Q: The target is an HTH iclR-type domain-containing protein from Lachnospiraceae.

Target sequence: MELNRTDYIILKLLKKKKCTSFFEGMTLQEIMDVTQTTRPTTYRKMMNMKEMGYVEKGCKSIQADTFYLLDKGINFIERKGEVEHD

Starting binder: NKEAEKIIKKVIKVVDEMAKLGIISEKTKKNLFNYLESLADASPKKFQNALKIVSDFLKESLKRAQ

Co-folded model of the target and the binder:
């Protein structure tokens, strides 16, 4: 399954905020505040990108899951940025 | 238990200092505080595993800051 524009925005957000390890993730609500997508839609997108290996669940913050980039997600954003700018 | 709580408080102080120095973000500090505070009632094995994960993260964060 391919990533759409909203998925790409989420990955770029996670990279910009340096969410790259277990304790450095963002909650679903924090992601939603930027993407303006509903909670069920955003959750499905996060689970899909996790299944694809782009992100993983981090520690829980209070009662909410956090999400962070894996190397595959970082490399995807870096390579896409290179192509689009050059 | 009280011994685990003492260790948690010491680690929280280290995390707070690292955030003040800019080694970790305020968001990361908040995530760590919540994680560490949840460990007060953890089993000894879960507590030890969690401390190792936190220690490894803090060590890596210091390495990235140099």
């Amino acid at each position: 399954m391919e990533l759409n524009r909203t998925d790409y925005i989420i990955l770029k957000l996670l990279k910009k905020k340096k969410c790259t390890s277990f304790f450095e993730g963002m909650t679903l609500q924090e992601i939603m505040d930027v993407t303006q997508t509903t909670r069920p839609t955003t959750y499905r997108k996060m689970m899909n990108m996790k299944e694809m290996g782009y992100v993983e669940k981090g520690c829980k913050s209070i009662q909410a899951d956090t999400f962070y980039l894996l190397d595959k997600g970082i490399n995807f954003i870096e390579r896409k940025g290179e192509v689009e700018h050059d | 238990n009280k011994e685990a709580e003492k260790i948690i408080k010491k680690v929280i102080k280290v995390v707070d200092e690292m955030a003040k120095l800019g080694i970790i973000s305020e968001k990361t500090k908040k995530n760590l505080f919540n994680y560490l505070e949840s460990l007060a009632d953890a089993s000894p094995k879960k507590f030890q595993n969690a401390l190792k994960i936190v220690s490894d993260f803090l060590k890596e964060s210091l390495k990235r800051a140099q």

A: All structures and substitution effects here are computed predictions, not measurements.

Q: Binder N34, in helix 2, hydrogen-bonds to target S61. What does N34I do?

A: It is computed to be neutral, so the starting design remains the reference, the best so far and the basis for the next variant. Isoleucine rests against target S61 and I62, and this packing may offset the lost hydrogen bond.

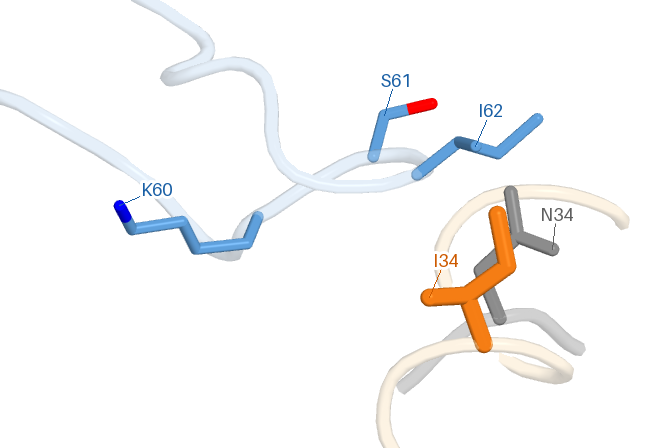
N34I beside target K60, S61 and I62, with the old side chain gray, the new one orange and target residues blue. These views use one predicted model apiece and draw its polar contacts as dashes; only those that persist from model to model count as bonds in the text.

Q: In helix 3, binder F57 lies against target F23 and E24. How does F57L fare?

A: It is expected to reduce affinity and is not kept. Leucine cannot be placed with confidence, so any explanation is tentative, but it may cover these loop residues less well than a flat ring.

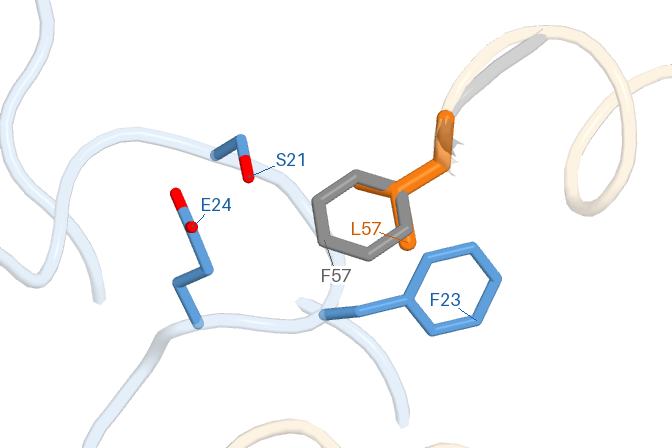
F57L laid onto the earlier design's pose, with target S21, F23 and E24.

Q: Binder I53, also in helix 3, touches target F22 and F23. What about I53Y?

A: The variant is about level with the reference, which stays. Tyrosine contacts target F23 but not F22, while binder N34 gains contact with target I62. These changes may balance out.

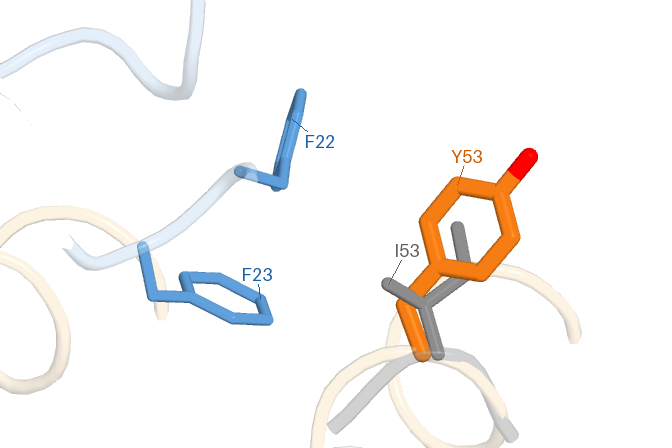
I53Y with target F22 and F23.

Q: What if N34S replaces the binder asparagine that hydrogen-bonds to target S61?

A: That is expected to enhance affinity, and the variant becomes the reference. Serine sits against target S61 and hydrogen-bonds to the backbone of K60 and I62. Its short, polar side chain probably fits this edge of the target closely, making bonds that isoleucine cannot.

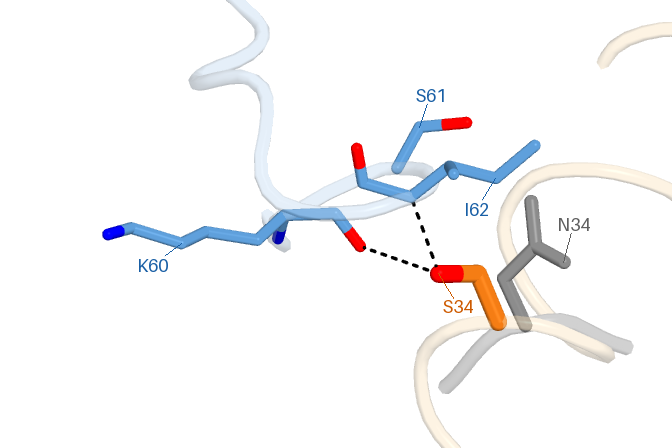
N34S with target K60, S61 and I62.

Q: Binder T28, in helix 2, contacts target F23. How does T28I compare?

A: It is far inferior by the score, so threonine stays. The prediction gives no reliable arrangement to inspect. Isoleucine is branched like threonine but larger and without a hydroxyl, and either difference could matter.

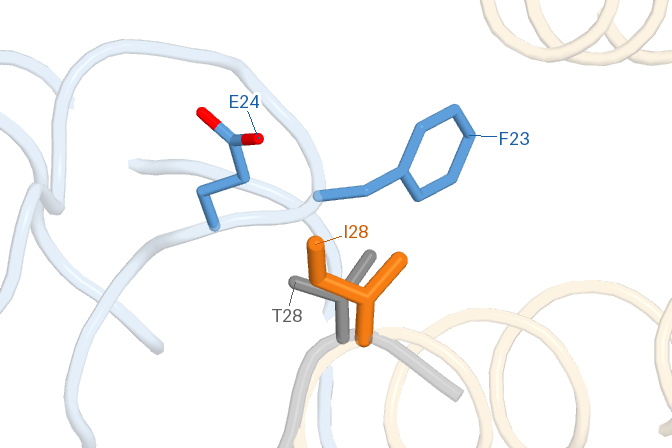
T28I with target F23 and E24.

Q: What does F57V do at the binder's contact with target F23 and E24?

A: It is computed to be strongly unfavorable and is dropped. The bound geometry is uncertain, though valine is plausibly too short to span the surface the ring covers.

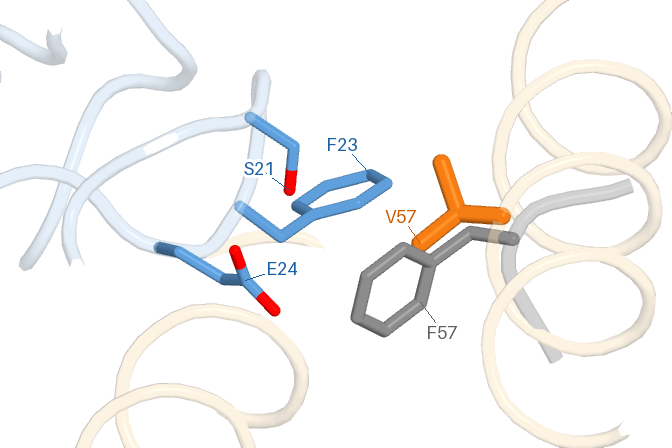
F57V with target S21, F23 and E24.

Q: Binder V54, in helix 3, also meets target F23. What happens with V54Y?

A: Affinity is expected to fall sharply, so valine is retained. Despite its size, tyrosine only grazes target F23. The space probably suits a compact side chain and leaves a large ring nowhere useful to sit.

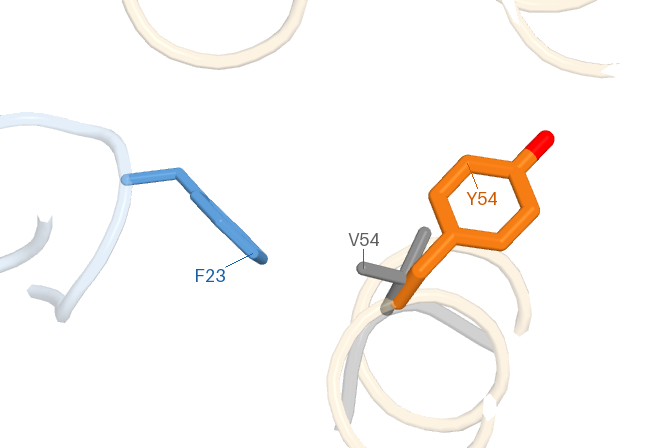
V54Y with target F23.

Q: F57R puts a positive charge where the binder's ring touches target F23 and E24. What is the result?

A: The variant scores far below the reference, and its placement is unresolved. Arginine could in principle pair with target E24, but that possibility apparently does not make up for losing the aromatic packing.

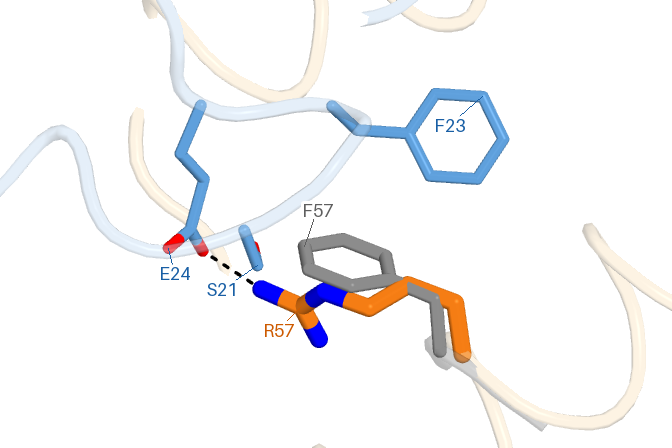
F57R with target S21, F23 and E24.

Q: And F57T, with a small polar side chain replacing that ring against target F23 and E24?

A: It is expected to reduce affinity greatly, leaving the reference unchanged. No dependable contacts emerge. Threonine presumably shares valine's short reach while offering even less nonpolar surface.

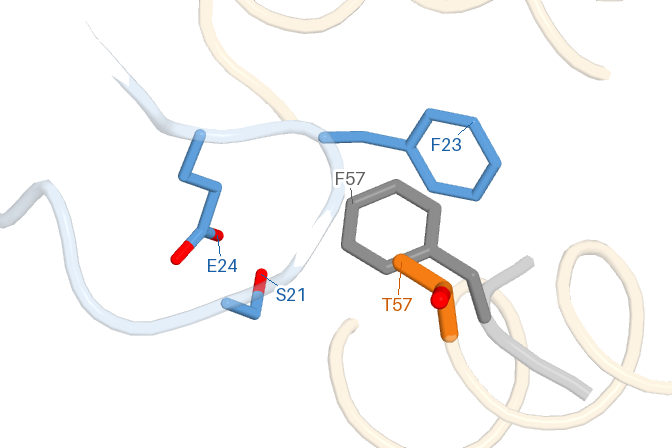
F57T with target S21, F23 and E24.

Q: Binder E60, in helix 3, has no consistent contact with the target. What does E60M do?

A: It is computed to be favorable and joins N34S in the reference. Methionine only brushes target S21, so the contacts hardly explain the gain. Removing a negative charge in the region of target E24 might help, as might methionine's good fit to a helix.

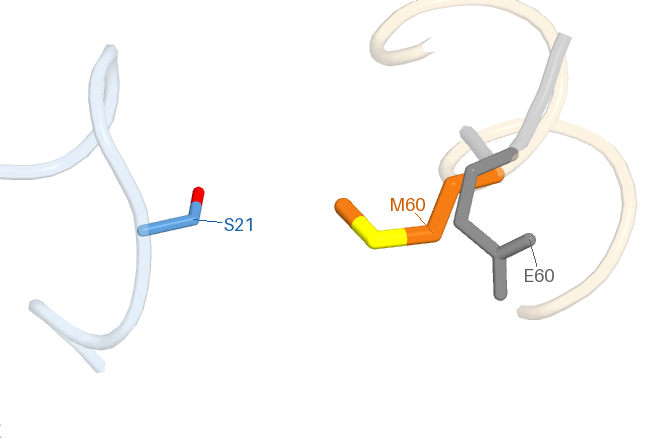
E60M with target S21.

Q: F57I keeps the binder hydrophobic where it meets target F23 and E24. How does it rank?

A: Far lower than the reference, and it is set aside. There is no trustworthy bound structure, but together with leucine and valine it suggests that hydrophobicity alone is insufficient here.

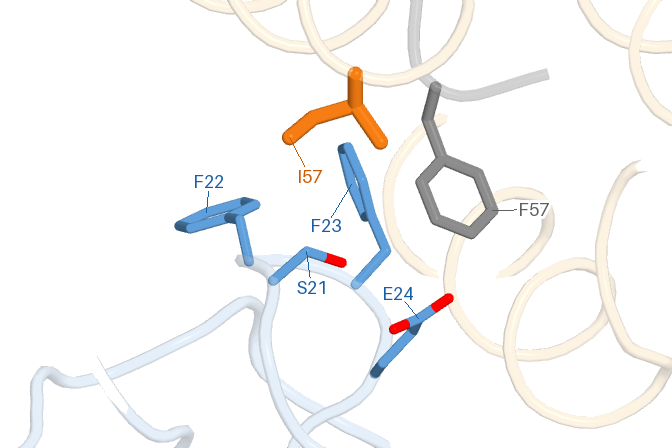
F57I with target S21, F22, F23 and E24.

Q: What about F57D, exchanging the same contact with target F23 and E24 for an acidic side chain?

A: It is computed to be highly unfavorable, so phenylalanine remains. Aspartate's position is uncertain. It removes the ring and may also repel target E24.

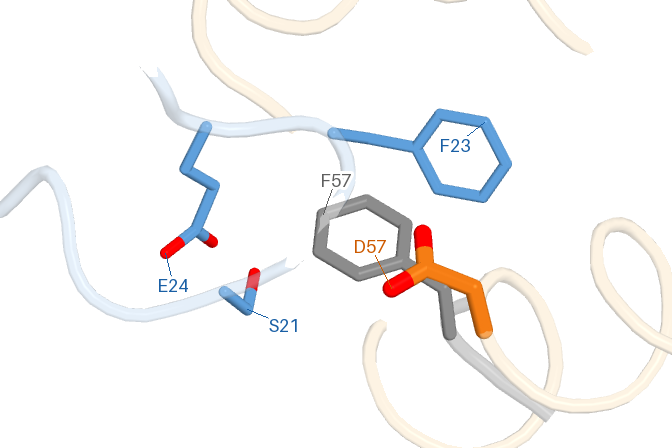
F57D with target S21, F23 and E24.

Q: In the current reference, binder I53 touches just target F23. How does I53W fare?

A: It is inferior by the score and is not adopted. Tryptophan reaches both target F22 and F23, so the contacts do not explain the loss. Since tyrosine is tolerated in the starting design, the larger double ring may exceed what fits comfortably.

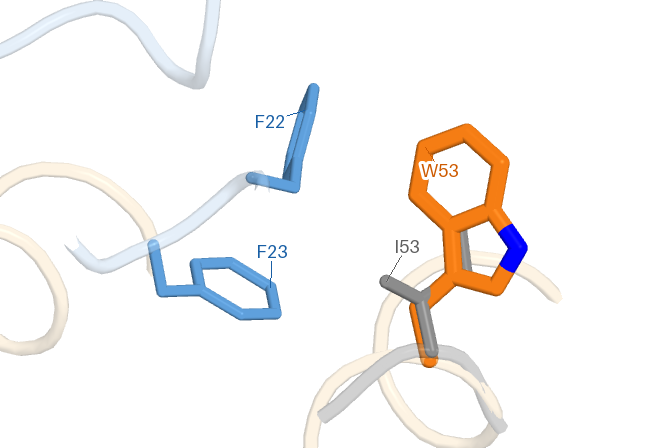
I53W with target F22 and F23.

Q: Binder R64, near the end of helix 3, forms a salt bridge with target E24. What follows from R64A?

A: It is expected to reduce affinity, so arginine stays. Alanine makes no lasting contact with the target, and the missing charge pair is the likely cost.

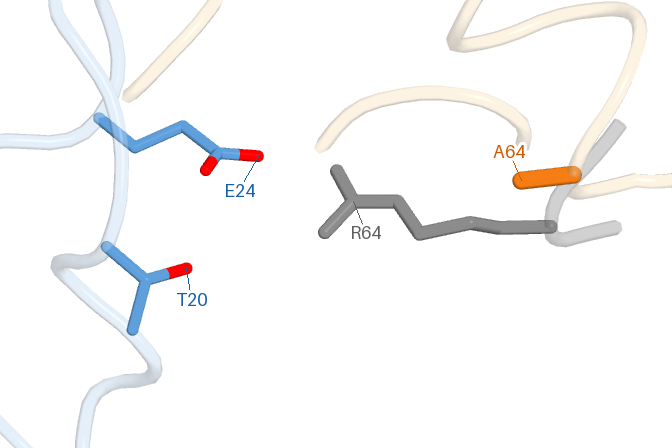
R64A with target T20 and E24.

Q: Binder K27, in helix 2, lies against E30 in a target helix and forms a salt bridge with it. What does K27R change?

A: The variant is superior by the score and becomes the reference, retaining N34S/E60M. Arginine keeps the salt bridge to target E30 and now leans on target M26. Its longer side chain and broad charged tip probably let it serve both partners.

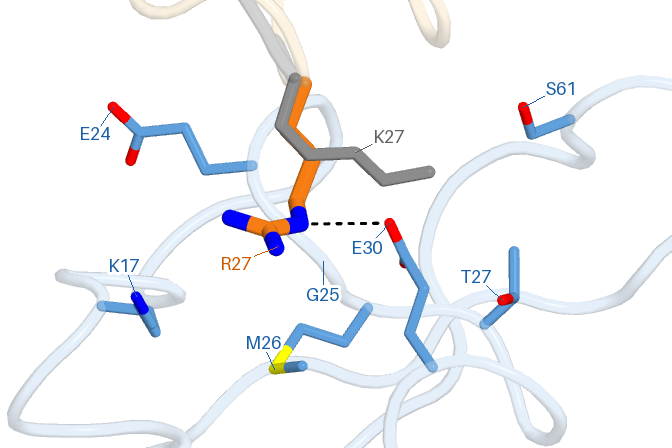
K27R with nearby target residues, including M26 and E30.

Q: T28W puts a large aromatic group where the binder's threonine touches target F23. What is predicted?

A: A large loss of affinity, so the substitution is not carried forward. No clear binding arrangement emerges. Taken with isoleucine, this suggests there is little room beside target F23 for anything larger than threonine.

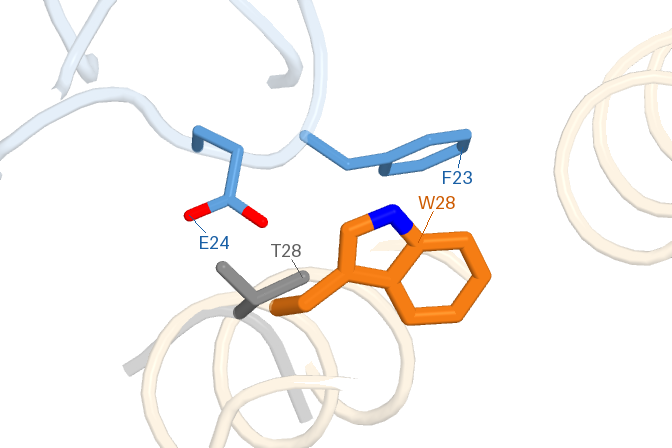
T28W with target F23 and E24.

Q: Binder R27 now contacts target M26 and pairs with E30. How does R27Q compare?

A: It is computed to be unfavorable, and arginine is kept. Glutamine loses both interactions and only skims target G25. Because lysine and arginine each form the salt bridge, positive charge and reach both appear to matter.

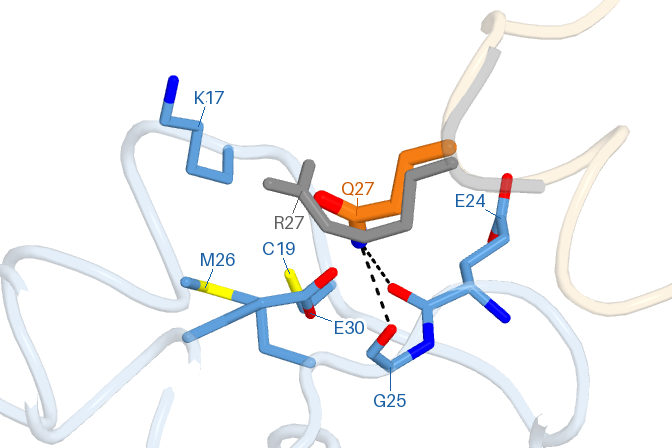
R27Q with nearby target residues, including G25, M26 and E30.

Q: Binder N31, in helix 2, hydrogen-bonds to target S61 and the backbone of target F23 and G25, and also touches C59. What does N31D do?

A: It is expected to reduce affinity greatly, so the reference stands. Aspartate touches and hydrogen-bonds to target S61, but loses the backbone bonds and the C59 contact. Asparagine's amide can donate hydrogen bonds to backbone carbonyls and a carboxylate cannot, which likely explains the drop.

Other contacts shift too. Binder S34 loses its packing with target S61 and its bond to the I62 backbone, and binder R27 trades target M26 for a bond to the G25 backbone. Binder I53 and F57 gain contacts with target F22 and S21, respectively.

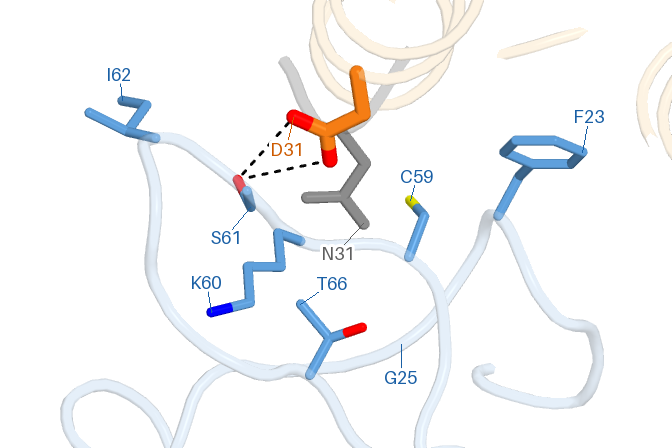
N31D with nearby target residues, including F23, G25, C59 and S61.

Q: Which design is best overall?

A: The one carrying K27R/N34S/E60M. It is far superior to the start by the score, and its interface is predicted with confidence.

Final binder: NKEAEKIIKKVIKVVDEMAKLGIISERTKKNLFSYLESLADASPKKFQNALKIVSDFLKMSLKRAQ

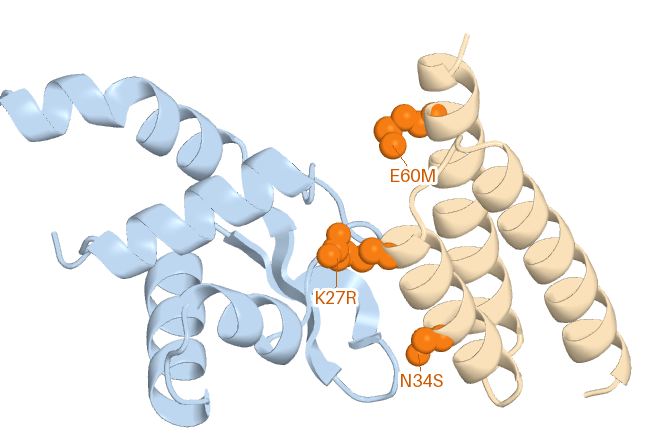
The final complex, with the target pale blue, the binder pale orange and the K27R/N34S/E60M side chains as orange spheres.

Q: What does this target want from a binder?

A: The predictions favor a snug, largely nonpolar cradle for target F23, built from binder T28, L32 and Y35 in helix 2 and I53, V54 and F57 in helix 3. Binder position 57 prefers phenylalanine to every replacement tried, 28 and 54 favor their small residues, and 53 accepts isoleucine or tyrosine. Binder L32 and Y35 are not varied, so their roles rest on modelled contacts alone.

Around that cradle, the predictions favor an amide at binder 31 and serine at 34 to bond with the target backbone, and arginines at 27 and 64 to pair with target E30 and E24. Methionine is preferred to glutamate at binder 60, for unclear reasons. In the binder, they argue against added bulk at 28 or 54, tryptophan at 53, aspartate at 31, removing the ring at 57, and giving up the positive charge at 27 or 64.